# Interface edits in a minibinder against a DUF1018 protein

## The starting design and its pose

The starting design was a three-helix minibinder of 63 residues, modelled against a DUF1018 domain-containing protein from Weeksellaceae, possibly a single domain of it. All structures and effects on binding are a prediction model's plausible estimates, and none was measured.

Target sequence: MATIKKLQTLFSKKGFTTEERHEVIYNFTGGRTQSSRELNRQELIDLCNALEGIKKSKTKLISTCLSILEVEGIHRPNEPILEFTEKGARPNPFGHLNKWMLERSIYKKPLAFHSVSELEVLLRQLHKLAENNKKSAKKFGNKAYWNKADKLKNLN

Starting binder sequence: MTIRERFDMLHRKISRLIAEADREGGRSSKEYKKAITAMLLLWEAYFMDDEDEFDYVEEYLAE

Structure prediction before any mutation:
């Protein structure tokens, strides 16, 4: 359902600044306006659909990154870290992932806060990390296999 | 329904989906990857306190 409220929520979820939101609307309307309130119904539908497509692309990239991070031992969902928040204490299965993302990854922020472009760059970092781990495994021979988390700690 | 109650409901559902996918196809399966991604999105919705983000989690699971 395409509404001004939904459009503003989609911009917020994508992390658009006010300036970026105005630029997107300006370009989308061919220079007619920067205001979401001035979009006609078809423009509102089309822009919401475009932003939802960006969200689906982002979600797909996140899923790909998570898969690599788990294979390489950085994301350890079976080793949750207890999260203390104002809403209570809960085990967070992304605790190790979030630590690595903040301390070691190229953009130093949680995975979900990346743009599509940033996720594409991060994916390159993760592929390089995986290739380096593969090379280290070959160096130690066929009978030896590192714990993937230990190898990743040594490389980062 | 409160944000906490919605989180708990979806957390239980997605946790079950993760366990089932791991058991049936392992952690490389499409079902596992989808379920673990949904869990990440759920935790983000919870931290942002955003009902529309919870809606997105449900839409993602239905795909």
């Amino acid at each position: 359902m395409a509404t001004i409220k939904k459009l503003q929520t989609l911009f917020s979820k994508k992390g658009f600044t006010t300036e970026e939101r105005h630029e997107v609307i300006y370009n989308f309307t061919g220079g007619r306006t920067q205001s979401s309130r001035e979009l006609n119904r078809q423009e509102l539908i089309d822009l919401c659909n475009a932003l939802e497509g960006i969200k689906k692309s982002k979600t797909k990239l996140i899923s790909t990154c998570l898969s690599i991070l788990e294979v390489e031992g950085i994301h350890r969902p079976n080793e949750p870290i207890l999260e203390f928040t104002e809403k209570g204490a809960r085990p967070n299965p992304f605790g190790h992932l979030n630590k690595w993302m903040l301390e070691r990854s190229i953009y130093k922020k949680p995975l979900a806060f990346h743009s599509v472009s940033e996720l594409e760059v991060l994916l390159r970092q993760l592929h390089k990390l995986a290739e380096n781990n593969k090379k280290s495994a070959k160096k130690f021979g066929n009978k030896a296999y590192w714990n993937k988390a230990d190898k990743l700690k040594n490389l980062n | 329904m409160t944000i906490r109650e919605r989180f708990d409901m979806l957390h239980r559902k997605i946790s079950r989906l993760i366990a089932e996918a791991d058991r049936e196809g392992g952690r490389s399966s499409k079902e596992y990857k989808k379920a673990i991604t949904a869990m990440l999105l759920l935790w983000e919705a919870y931290f942002m306190d955003d009902e529309d983000e919870f809606d997105y989690v449900e839409e993602y699971l239905a795909e």

Binder helix 2 lay across a hydrophobic patch formed by target L66, F94 and L111, and reached the target segment from E83 to P93. Helix 1 met target R90, while helix 3 lay against target K13, K55 and T59. Each candidate was made from, and ranked against, the best design at that point, called the template.

## Helix 2 and the hydrophobic patch

The edit I36R was predicted to be advantageous. In helix 2, I36 had only grazed target L66, H75, P77 and F94. The arginine packed against target L66 and S67, hydrogen-bonded to S67 and the S63 backbone, and formed a salt bridge with target E70. A longer side chain with a polar tip probably suited this rim of the patch better than a branched hydrocarbon. This candidate became the template.

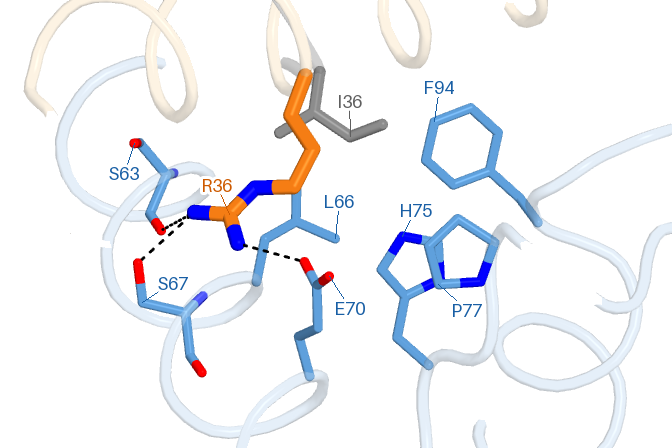
I36R beside target S63, L66, S67 and E70, with the old side chain in gray, the new one in orange and target residues in blue. These views use one predicted model apiece and draw its polar contacts as dashes; the text counts only contacts that most of the models share.

A candidate combining W43L and Y46V ranked far lower. In the template, these helix 2 aromatics had rested on the target, W43 along R90 to F94 and Y46 against K87. The variant could not be placed reliably. Lost aromatic packing or valine's poor fit to a helix may have contributed, but the pair did not show which edit was responsible.

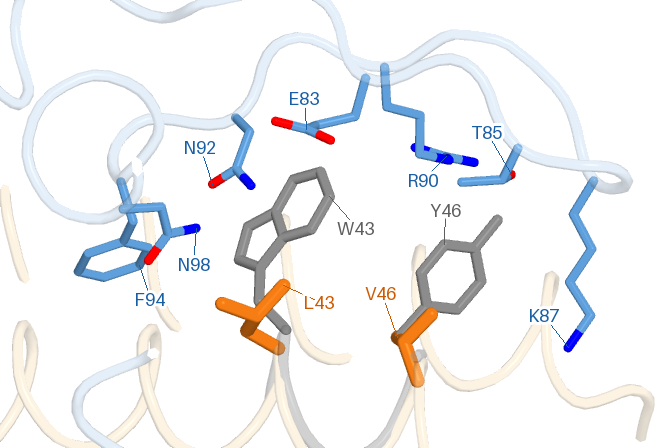
W43L and Y46V laid onto the template's pose, near target K87, R90, N92 and F94.

## The flanks at target R90 and E70

Predicted binding was reduced by F7Y. The helix 1 phenylalanine had packed against target R90, whereas the tyrosine only brushed it. The added hydroxyl may have kept the ring from settling against the arginine.

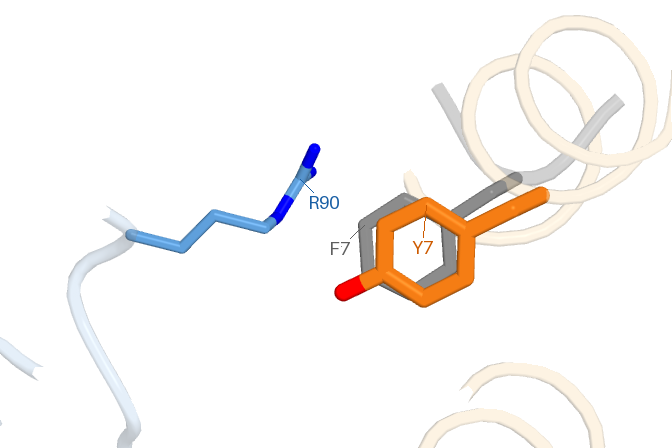
F7Y next to target R90.

Together, R4Q and Y32N ranked lower than the template. Q4, in helix 1, removed a positive charge from beside target R90 and made little contact. N32, in helix 2, lost the tyrosine's hydrogen bond and packing with target E70. Binder R36 also lost its packing on target L66 and its hydrogen bonds to S63 and S67. These losses plausibly outweighed any relief of repulsion, although the edits were not separated.

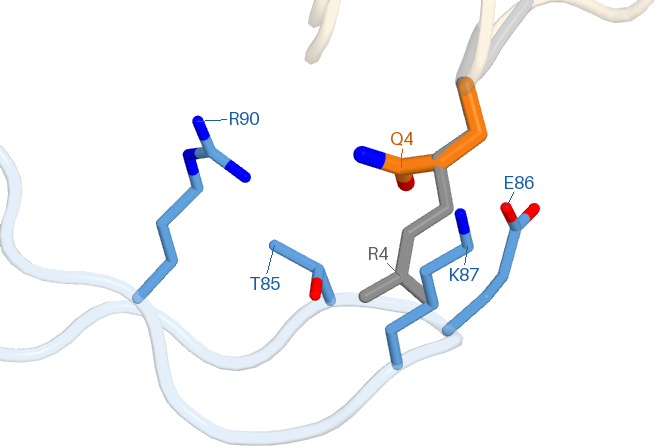
R4Q near target K87 and R90, with the old binder laid onto the new pose.

The pair R27P and E44V was predicted to be severely damaging. Loop residue R27 had formed a salt bridge with target E70, and E44 in helix 2 had packed against target A112. No dependable pose emerged. Proline cannot keep that bridge and restricts the backbone, while valine is shorter than glutamate and less suited to a helix, so either could have been at fault.

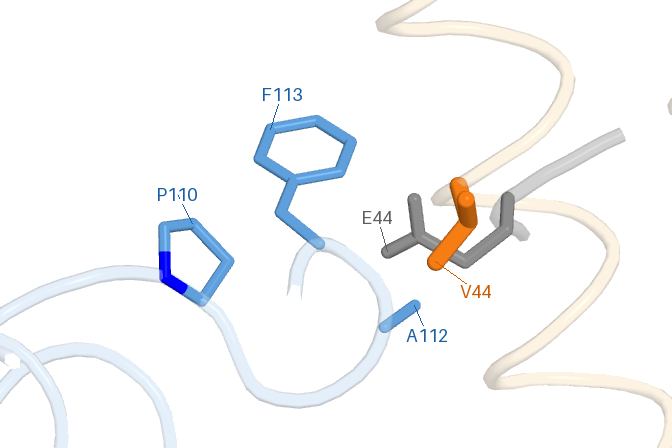
E44V near target P110, A112 and F113.

## Contacts with target K13 and the K55 to E70 stretch

With L41F and E53L, predicted binding was greatly reduced. L41, in helix 2, had lightly touched target T59, and E53, in helix 3, had packed against target K13 and formed a salt bridge with target K55. The new complex was too uncertain to interpret. Leucine could not supply the charge pairing, and phenylalanine may have been too bulky, but their shares were unknown.

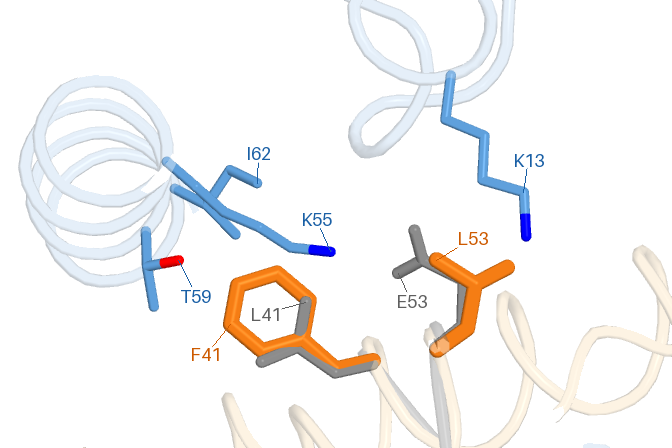
E53L and L41F laid onto the template's pose, with target K13, K55, T59 and I62.

The helix 3 edit Y56R ranked far lower. The tyrosine had lain against target K55 and hydrogen-bonded to target T59, and the variant had no trustworthy placement. Arginine presumably gave up the ring's packing while bringing positive charge to a lysine-rich surface.

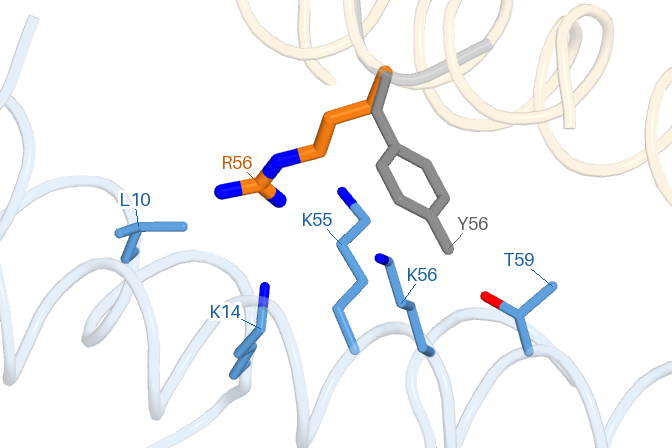
Y56R laid onto the template's pose, near target K55, K56 and T59.

On its own, L41H was predicted to be strongly damaging. The binder's position became uncertain, which the leucine's marginal contact with target T59 did not explain. An aliphatic side chain here may instead have supported the packing of the binder's own helices.

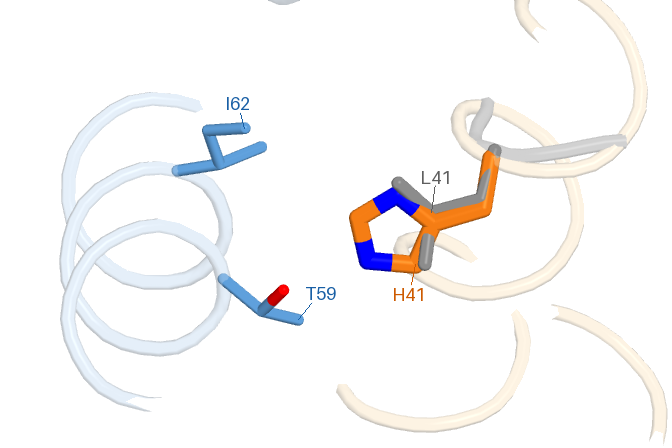
L41H laid onto the template's pose, beside target T59 and I62.

Predicted binding was sharply reduced by E53W. No reliable pose was available, but tryptophan could not replace the glutamate's salt bridge with target K55. A large neutral ring was probably a poor partner for target K13 and K55.

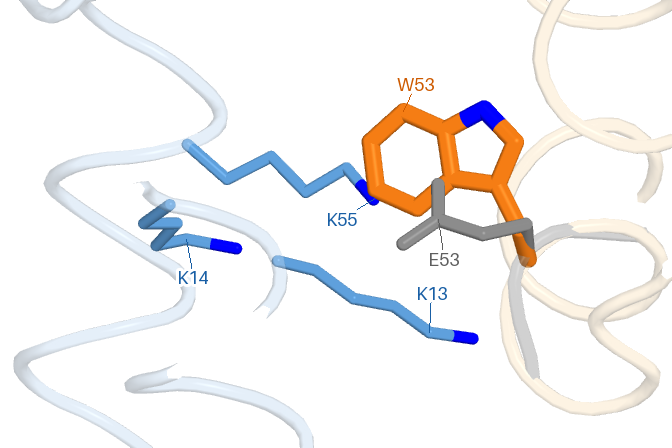
E53W laid onto the template's pose, with target K13, K14 and K55.

The Y32D candidate ranked far below the template. Y32 had both packed against and hydrogen-bonded to target E70, and the variant's contacts could not be assigned. Aspartate lacks the ring and its reach, and its charge would be expected to repel the glutamate.

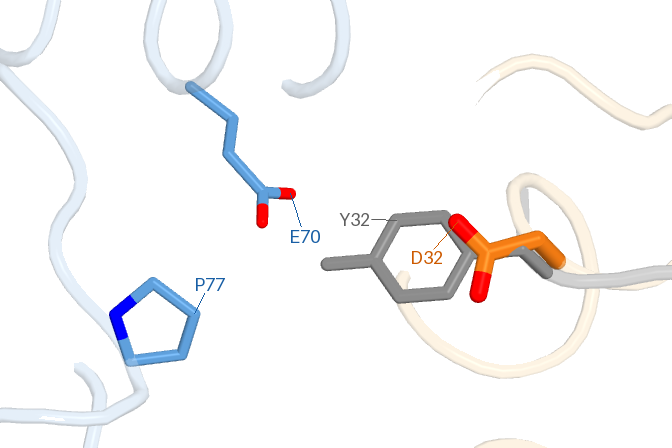
Y32D near target E70 and P77.

Reversing a charge with E53K was predicted to be highly damaging. The edit put a lysine where an acid had faced target K13 and K55, and left the pose unresolved. Since leucine, tryptophan and lysine had all appeared here in much poorer candidates, the negative charge was probably what mattered.

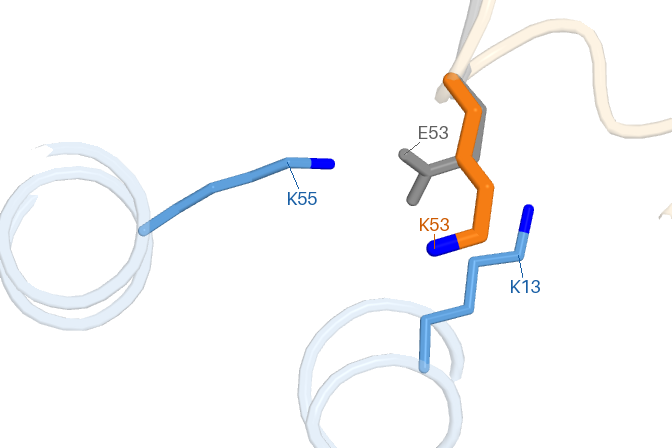
E53K laid onto the template's pose, beside target K13 and K55.

For Y32R, predicted binding was greatly reduced. Arginine might in principle have paired with target E70, yet no credible pose was found. With both charges faring badly, the position appeared to depend on tyrosine's combination of a flat ring and a hydrogen-bonding hydroxyl.

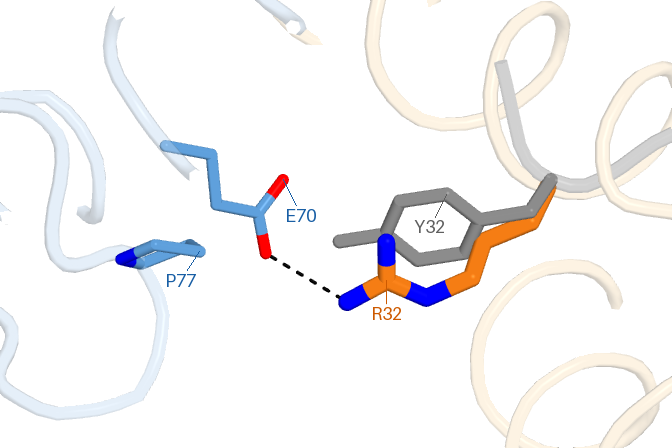
Y32R near target E70 and P77.

## The helix 2 face and its neighbours

The edit F47K was predicted to be strongly advantageous. Near the end of helix 2, F47 had only skimmed target E83, T85 and N92, and the lysine sat just as loosely by target E83, N92 and N98. Binder R36 lost its hydrogen bond to the target S63 backbone. The contacts therefore did not account for the gain, which may have come from removing a poorly buried hydrophobic ring from polar surroundings. The template now carried I36R and F47K.

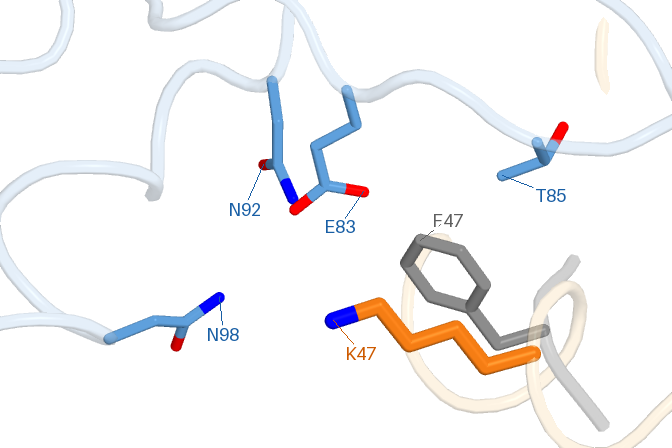
F47K among target E83, T85, N92 and N98.

Predicted binding was essentially unchanged by K33R, which was not kept. Both side chains made only glancing contact from helix 2 with target S63 and S67, consistent with a conservative exchange at the edge of the interface.

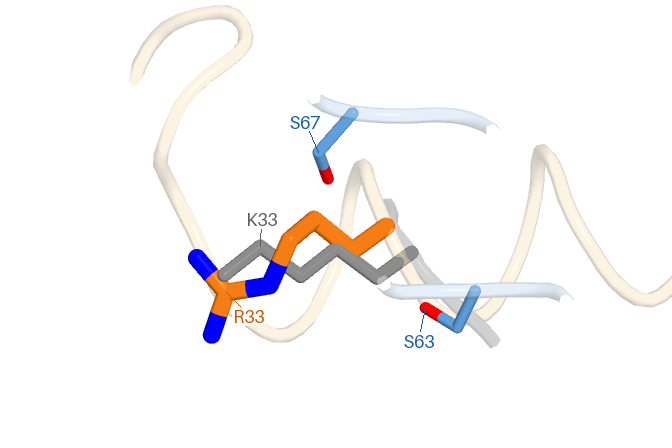
K33R beside target S63 and S67.

A candidate with L40F and Y60L ranked higher. In helix 2, F40 kept the leucine's contacts with target L66, F94 and L111 and extended to target I62 and A112. In helix 3, L60 packed against target T59 as the tyrosine had, and binder Y46 gained packing on target K87. Fuller coverage of the hydrophobic patch was a plausible cause, although neither edit was tested alone. Both entered the template.

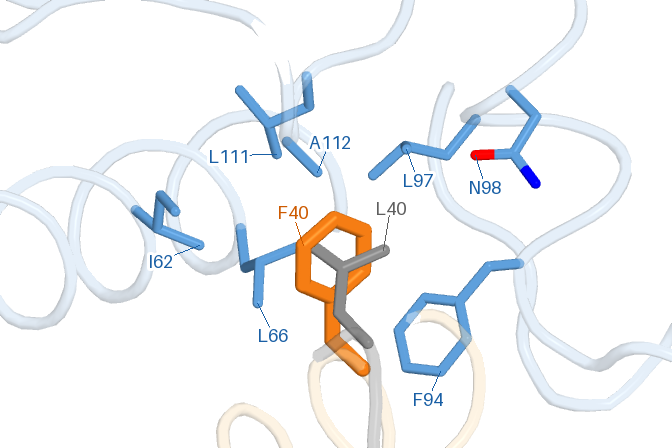
L40F among target I62, L66, F94, L111 and A112.

The charge reversal K47E was predicted to be tolerated, with no clear gain, and was not adopted. In this template K47 formed a salt bridge with target E83. Glutamate placed a like charge there instead, and binder D50 lost its packing on target K13. The level outcome suggested that polarity at position 47 mattered more than the sign of the charge.

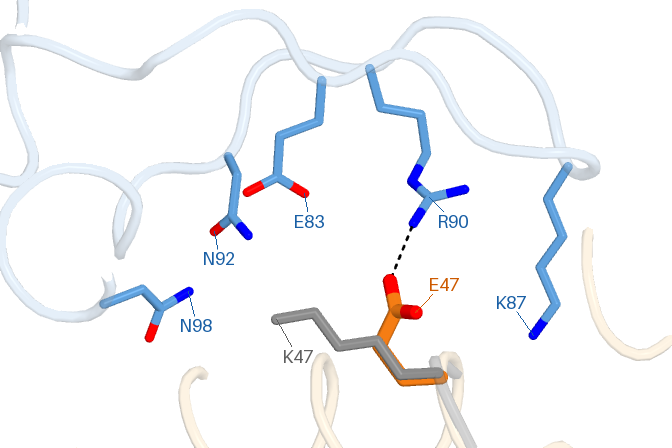
K47E near target E83, K87, N92 and N98.

The W43S candidate ranked about level with the template, which kept W43. The tryptophan had spread across target R90, P91, N92, P93 and F94, whereas serine scarcely reached N92. Binder D49 gained a salt bridge with target K87, perhaps in compensation. The broad tryptophan contact thus seemed dispensable here. This cast suspicion on Y46V in the earlier pair, though both the template and the replacement at 43 differed.

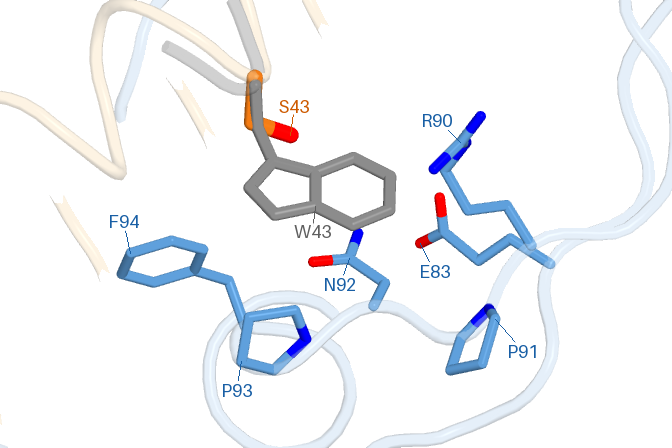
W43S beside target R90, P91, N92, P93 and F94.

With R36Q, predicted binding was about the same, and R36 was retained. Glutamine gave up the arginine's contacts with target L66, S67 and E70 but hydrogen-bonded to target H75. Binder K33 gained packing on target S67, while binder K47 lost its bridge to target E83. Position 36 apparently benefited from a long hydrogen-bonding side chain, charged or not.

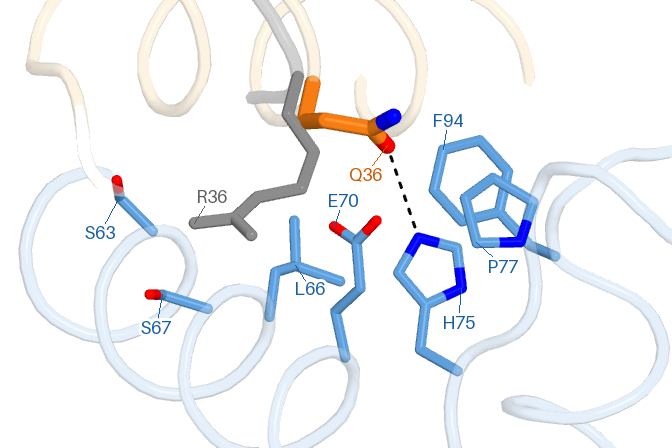
R36Q with target L66, S67, E70 and H75.

In combination, D8Y and K47H were predicted to be tolerated, ranking about level, and neither was carried forward. In helix 1, Y8 packed against target R90 in place of a salt bridge, and H47 exchanged the bridge to target E83 for a hydrogen bond and packing. Binder R4 no longer sat close to target R90, and binder D50 lost its bridge to target K13. These changes may have been individually minor or may have cancelled.

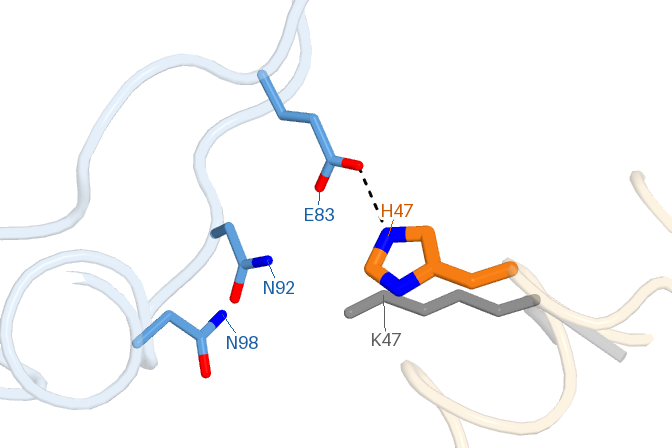
K47H near target E83, N92 and N98.

## The whole interface

The best design carried I36R, L40F, F47K and Y60L. It ranked far higher than the starting design, and its interface was predicted with confidence.

Final binder sequence: MTIRERFDMLHRKISRLIAEADREGGRSSKEYKKARTAMFLLWEAYKMDDEDEFDYVEELLAE

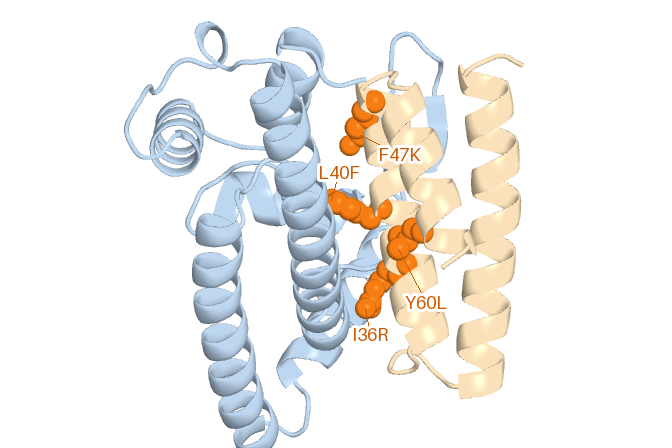
The final complex, with the target in pale blue, the binder in pale orange and the side chains that differ from the start as orange spheres.

The predictions favored a hydrophobic centre with a polar rim. At the centre, binder M39 and F40 covered the patch around target F94, with F40 favored in combination with L60. At the rim, they favored a long hydrogen-bonding residue at binder position 36 and a polar residue in place of phenylalanine at 47. They also favored keeping binder Y32 against target E70, an acid at 53 facing target K55, Y56 against target K55 and T59, and leucine at 41 despite its slight contact.

Binder F7 was preferred to tyrosine, whereas position 33 accepted arginine and 43 accepted serine. Binder R27, E44 and Y46 were changed only within damaging pairs, so the case for keeping them was less direct. The changes the predictions most clearly disfavored were a charged residue at 32, histidine at 41, loss of the acid at 53, and positive charge on helix 3 facing the target's lysines.